User: The target is holo-[acyl-carrier-protein] synthase from Nocardia: MTAAHVGVDLVFQPEFEQVVARHGQRFLHRVFTDTERAYCAAQGAAGPASLAARFAAKEATFKALASAVPTLRWREIETVSRDDGRPVLRLHEHTRAAALAHGCVGSSISLSHDGDYAIAMVALHFTTPIDPL
The starting binder is a nanobody: QVQLQESGGGLVQAGGSLRLSCAASGSISNILDMGWYRQAPGKQRELLASIYSDGGTEYADSVKDRFTISRDNAKNTVYLQINSLKPEDTAVYYCNSYVAGYGEPPEDYWGQGTQVTVSS

A model of the two together, with the target as the first chain:
């Protein structure tokens, strides 16, 4: 029996692309894992939107973690794709340890993009509710 | 919101060594990496070494055998040990931090610079 802690984040792609253009590879390498960058590069024309969606996933995950972590550790929140293309969330290192210590037992993630926007919705499954009734 | 205080520069003879220090204060929890750059007169600022929040390091090829970056987390201080100094190492050395927190655009913060002068 689990309770969902949810987070959602919406990214305006032109603004995100300006950040990428201004900061270049330093931003990409400090925020995204090698796996995330490789996957998005392989998406051709959909690459920028896919990257924006993964950025949204990191922020949405941080919201869903609430007070369990004090700092967003960008590379520790990773979206990977299954063989069928479905996104799966992976937490690493300090973020994973904090989530587990607070009772996180699983996650669900969905990504989408349309027009100028990319969105991520994240549900983290905890053993206790974040805001009890 | 991050403030960087550099120290350790000065005049040194060729073959000598210096240890540069950069103390970070302010909103330091969102620092993604810190690094050392240098700029000689008439030249572009160049990256020398970076240290990431996870402890990983990266060096420019031109200095990787002589320079070492390290961090003291308790003091929020990053060091650059610069050995076997040559006159062409003469430059202003700058500390940099790269910051990106939730809901904030990424941003560079720079120290004031510290002069290193290598005499022959």
């Amino acid at each position: 029996m689990t309770a969902a802690h949810v987070g959602v984040d919406l990214v305006f792609q032109p603004e995100f692309e300006q950040v990428v253009a201004r900061h270049g590879q330093r931003f990409l390498h400090r925020v995204f894992t090698d796996t995330e960058r490789a996957y998005c590069a392989a998406q051709g024309a959909a690459g920028p939107a896919s990257l924006a969606a993964r950025f949204a996933a990191k922020e949405a995950t941080f919201k869903a973690l609430a007070s369990a972590v004090p700092t967003l550790r960008w590379r520790e929140i990773e979206t990977v794709s299954r063989d069928d293309g479905r996104p799966v969330l992976r937490l690493h290192e300090h973020t994973r340890a904090a989530a587990l210590a607070h009772g996180c037992v699983g996650s669900s993630i969905s990504l989408s993009h349309d027009g100028d926007y990319a969105i991520a919705m994240v549900a983290l499954h905890f053993t206790t509710p974040i805001d009890p009734l | 919101q991050v403030q960087l205080q550099e120290s350790g520069g000065g005049l040194v003879q060729a073959g000598g060594s210096l240890r540069l220090s950069c103390a970070a204060s302010g909103s330091i929890s969102n620092i993604l990496d810190m690094g050392w750059y240098r700029q000689a007169p008439g030249k572009q600022r160049e990256l020398l070494a970076s240290i990431y929040s996870d402890g990983g390091t990266e060096y420019a090829d031109s200095v990787k055998d002589r320079f070492t970056i390290s961090r003291d987390n308790a003091k929020n201080t990053v060091y650059l040990q610069i050995n076997s100094l040559k006159p062409e190492d003469t430059a202003v050395y700058y500390c940099n931090s790269y910051v990106a927190g939730y809901g904030e655009p990424p941003e560079d913060y720079w120290g004031q610079g510290t002069q290193v002068t290598v005499s022959s």
How does it sit on the target?

Expert: All structures and binding changes here are a computational model's predictions, not observations. Numbering runs sequentially along each chain, with no antibody scheme.

The site is mostly helical. In the binder's CDR3, Y98 lies against target H23, R26, F27 and R30, P106 against V19, H23 and F27, and Y102 against E59, F62, K63 and L72. The backbone of binder A100 hydrogen-bonds to target W74. Binder D33 and D108 form salt bridges with target R26, which also hydrogen-bonds to binder N96. Binder L32 and D33 in CDR1 and Y52 in CDR2 rest on target R30.

User: Binder A100 holds target W74 through its backbone. Is the A100->L variant tighter or looser than the starting design?

Expert: Tighter, by prediction. Leucine keeps the hydrogen bond and adds packing against target F27 and W74, probably filling hydrophobic space that alanine leaves empty. This variant becomes the parent, the design that further substitutions build on.

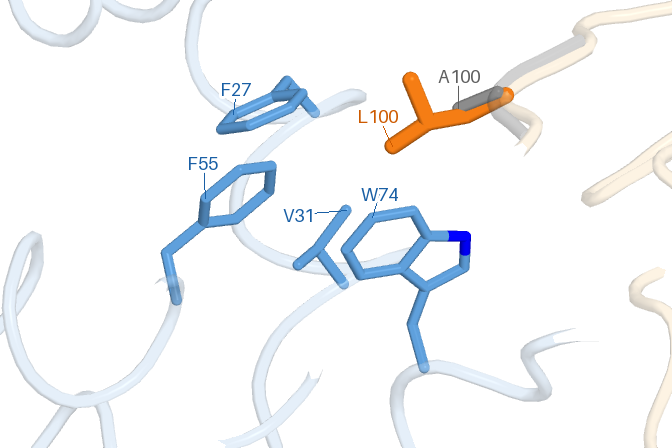
A100->L, with the old side chain in gray, the new one in orange, and target F27, V31, F55 and W74 in blue. Each close-up shows one of several predicted models, with close polar atoms joined by dashes; only those that persist from model to model count as bonds in the text.

User: Next door, binder G101 only grazes target W74. Does G101->A weaken binding?

Expert: No, predicted binding is equivalent. Alanine also just brushes W74, so its methyl group seems to add little. The parent keeps glycine.

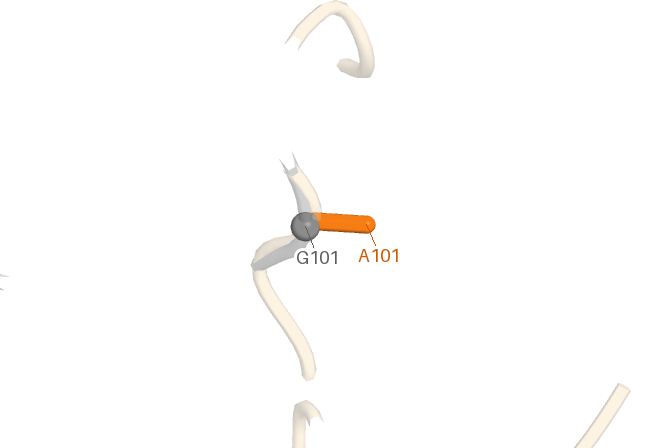
G101->A, with no target residue near enough to be drawn.

User: In CDR1, binder N30 lightly touches target T71. Is N30->S worse at binding than the parent?

Expert: No, the two are comparable in the model. Serine makes no lasting target contact, which suggests that the original touch matters little. N30 stays.

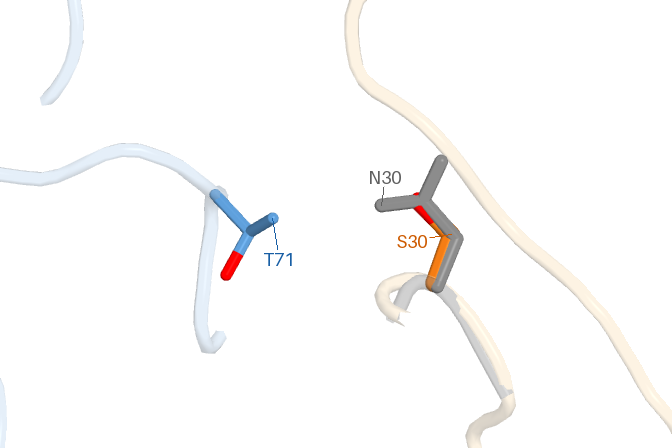
N30->S beside target T71.

User: Binder G103, in CDR3, skims target E59. My colleague thinks G103->V binds more poorly than the parent. Is that true?

Expert: Yes, it is predicted to bind far more poorly. Valine still only skims E59, while neighbouring binder Y102 loses its packing on target L72. Glycine allows backbone shapes that a branched residue resists, so valine may distort the loop. G103 stays.

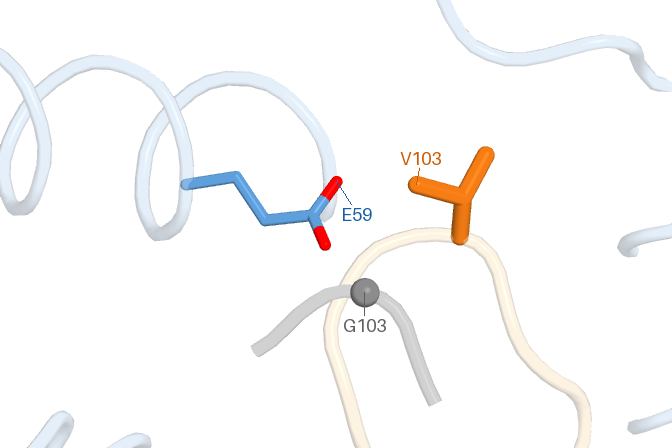
G103->V beside target E59.

User: In the parent, binder Y102 packs against target E59, F62, K63 and L72 and hydrogen-bonds to K63. Is Y102->F tighter or looser?

Expert: Neither; its computed affinity is about the parent's. Phenylalanine loses the hydrogen bond but keeps the packing, so the ring appears to matter more than the hydroxyl. Tyrosine is retained.

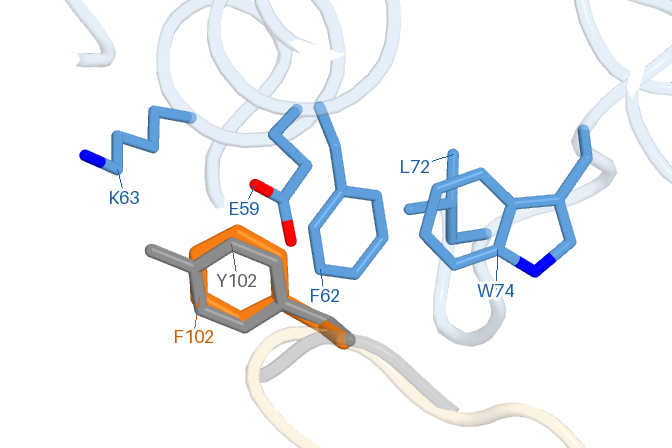
Y102->F among target E59, F62, K63, L72 and W74.

User: Binder Y98 now packs against target H23, R26 and F27, with a hydrogen bond to H23. Does Y98->E make a weaker binder?

Expert: Yes, a much weaker one in the prediction. Glutamate still hydrogen-bonds to H23 and makes a salt bridge with target R30, but the ring's packing is gone. Elsewhere, binder L32, D33 and L47 gain contacts with target W74, R30 and R26 respectively, while binder N96 and D108 lose their bonds to R26. The new charge pairs apparently cannot make up for those losses, and the substitution is dropped.

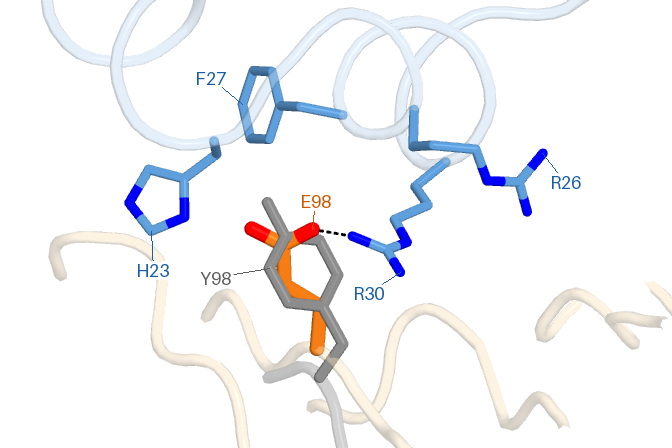
Y98->E among target H23, R26, F27 and R30.

User: Binder S97, early in CDR3, makes only glancing contact with target R26. Is S97->Q worse than the parent?

Expert: No, modelled binding is comparable. Glutamine finds no steady partner on the target. Binder D33 and E58 gain salt bridges with target R30, yet with no evident net benefit, so S97 stays.

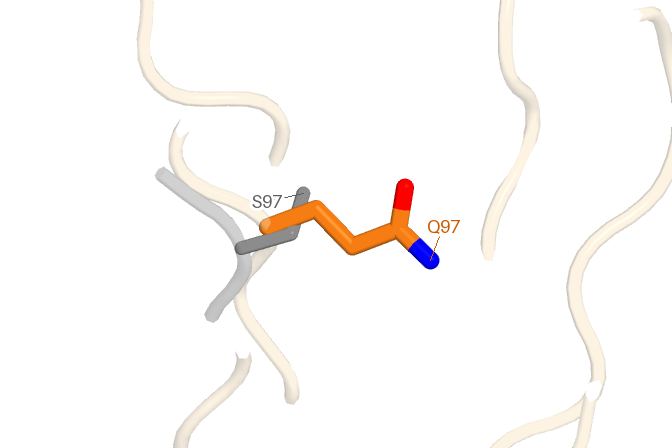
S97->Q, with no target residue within drawing range.

User: Binder L100 packs against target F27 and W74 and has the backbone bond to W74. My colleague expects L100->V to bind more poorly. Do you agree?

Expert: The prediction sides with your colleague. Valine keeps the same partners and the bond, and binder L32 gains packing on W74, so the contacts alone don't explain the drop. Leucine's longer reach may fill the space better than either valine or alanine. L100 stays.

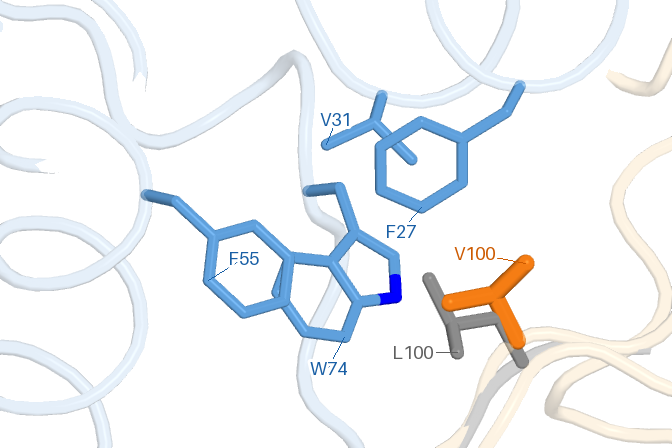
L100->V among target F27, V31, F55 and W74.

User: Back to binder Y102, with its ring against target E59, F62, K63 and L72 and its bond to K63. Is Y102->D tighter or looser?

Expert: Far looser, the model predicts. The packing and hydrogen bond vanish, and aspartate puts a negative charge close to target E59. Lost packing and repulsion probably both contribute, outweighing a new salt bridge between binder D33 and target R30. The parent is unchanged.

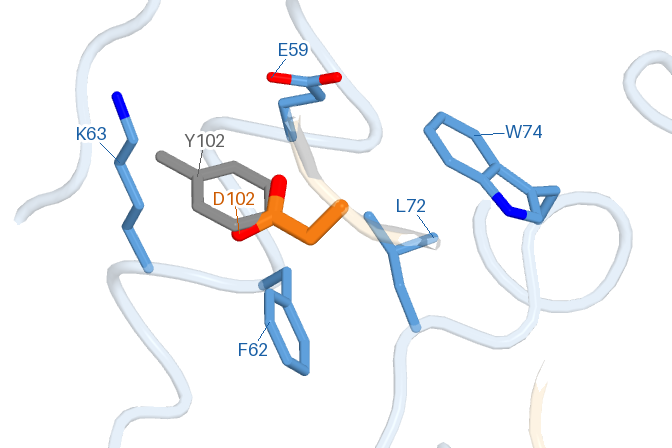
Y102->D among target E59, F62, K63, L72 and W74.

User: Further along CDR3, binder P106 rests on target V19, H23 and F27. Does P106->A weaken binding?

Expert: Yes, predicted binding is weaker. Alanine reaches only H23. Proline's ring likely covers the hydrophobic V19 and F27 better and may also stiffen the loop, so it stays.

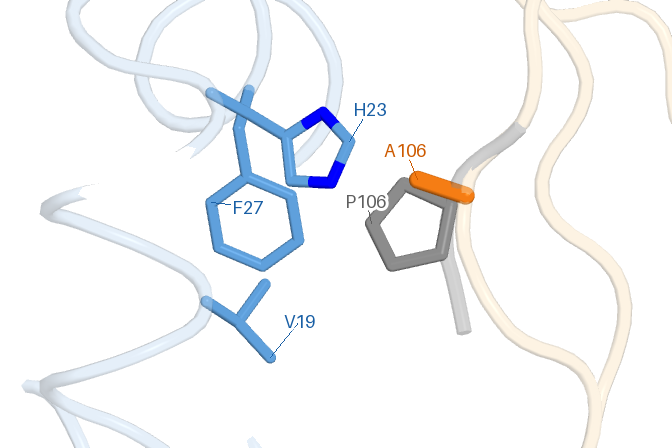
P106->A beside target V19, H23 and F27.

User: Binder Y98 still lies against target H23, R26 and F27 and hydrogen-bonds to H23. Is Y98->F worse than the parent?

Expert: No, it is predicted to bind better. Phenylalanine gives up the hydrogen bond but keeps the packing, and binder L32 gains contact with target W74. The site seems to favor a nonpolar ring, perhaps because a hydroxyl costs more to strip of water than its bond repays. This variant, carrying L100 and F98, becomes the parent.

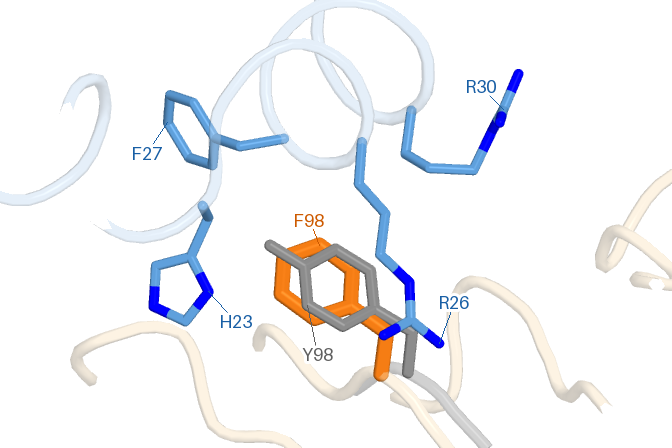
Y98->F among target H23, R26, F27 and R30.

User: In this parent, binder Y102 packs against target E59, F62, K63 and L72. My colleague thinks Y102->F binds more poorly in this background. Is that so?

Expert: No, computed binding is again comparable. Phenylalanine keeps the same packing, further suggesting that the hydroxyl is dispensable. Y102 stays.

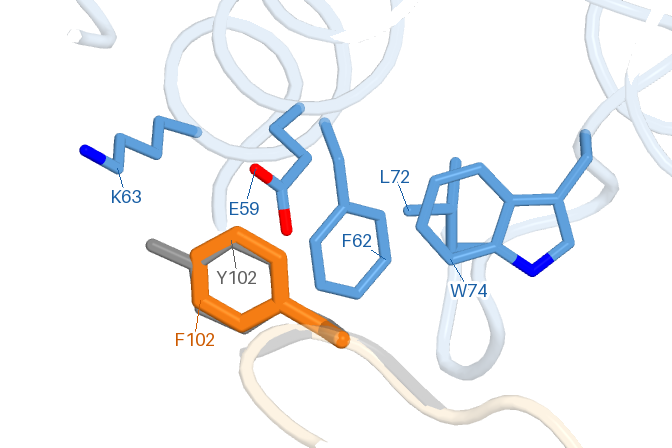
Y102->F in the F98 background, among target E59, F62, K63, L72 and W74.

User: Binder L32, in CDR1, now touches target R30 and W74. Is L32->V tighter or looser than the parent?

Expert: Looser, according to the model. Valine keeps R30 but misses W74, and binder L100 loses its packing on target F27. Binder D33 gains a salt bridge with R30 and binder Y102 a hydrogen bond to target K63, but these apparently don't offset the thinner hydrophobic packing. L32 stays.

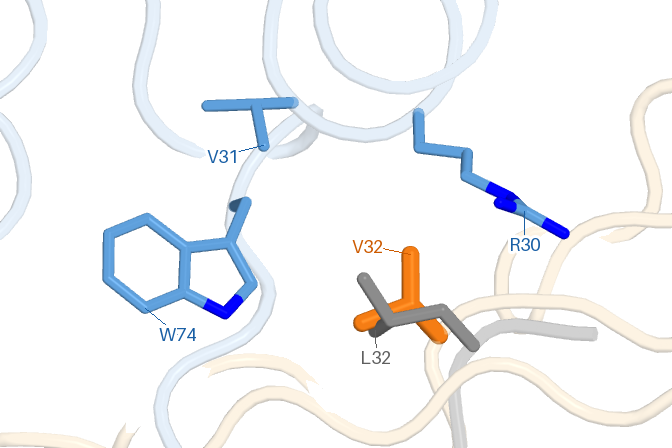
L32->V beside target R30, V31 and W74.

User: Binder Y102 sets its ring against target E59, F62, K63 and L72. Does Y102->G make a weaker binder?

Expert: Yes, far weaker by prediction. The model finds no reliable bound arrangement, so no new contacts can be described. Since glycine fares badly without adding any charge, the ring itself probably anchors the loop. The parent stands.

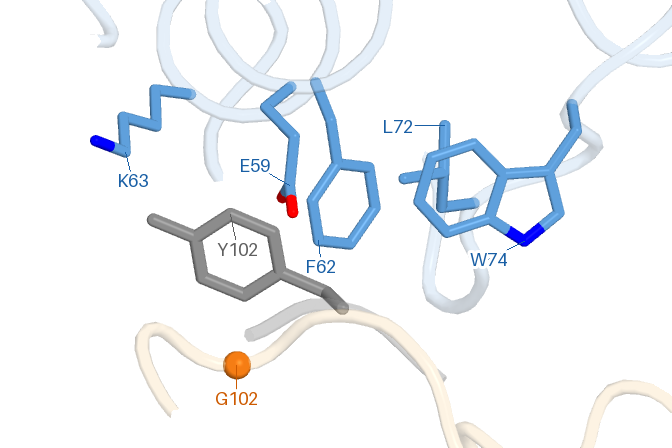
Y102->G with target E59, F62, K63, L72 and W74.

User: Binder F98 packs against target H23, R26 and F27. Is F98->R worse than the parent?

Expert: Yes, it is predicted to be much worse, and its placement on the target is uncertain. Arginine would remove the ring and bring positive charge near target R26 and R30. Glutamate also fared badly here, so losing the ring is a likely shared cause. F98 stays.

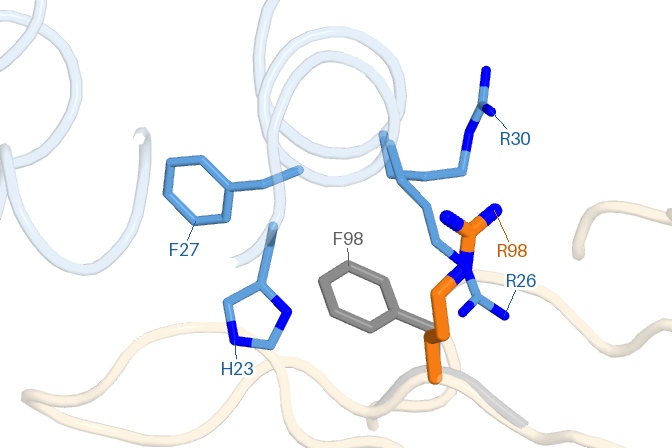
F98->R, laid onto the parent's pose, with target H23, R26, F27 and R30.

User: Which design comes out best overall?

Expert: The one carrying A100->L and Y98->F: QVQLQESGGGLVQAGGSLRLSCAASGSISNILDMGWYRQAPGKQRELLASIYSDGGTEYADSVKDRFTISRDNAKNTVYLQINSLKPEDTAVYYCNSFVLGYGEPPEDYWGQGTQVTVSS
It is predicted to bind far better than the starting design, and the model is confident about its interface.

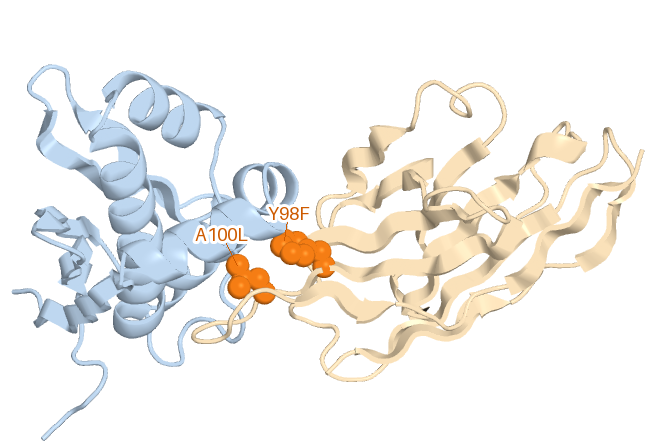
The whole final complex, with the target in pale blue, the binder in pale orange, and the side chains that differ from the start as orange spheres.

User: What does this target want from a binder?

Expert: The predictions favor hydrophobic and aromatic packing, mostly from CDR3. They prefer phenylalanine at binder position 98, against target H23, R26 and F27, and leucine at 100, against F27 and W74. Position 102 calls for an aromatic ring, tyrosine or phenylalanine, against target E59, F62, K63 and L72. Proline suits 106, over target V19, H23 and F27, and leucine suits 32, reaching R30 and W74. Glycine suits 103, where its backbone hydrogen-bonds to target E59 in the final design.

Binder D33 and N96 supply polar contacts to target R26, and Y52 rests on R30, though none of them was varied. Binder positions 30, 97 and 101 tolerate the substitutions tried, without gain.

The predictions argue against charged residues in place of the rings at 98 and 102, glycine at 102, valine at 103, and smaller side chains at 32, 100 and 106. In these models, extra salt bridges and hydrogen bonds do not make up for lost packing.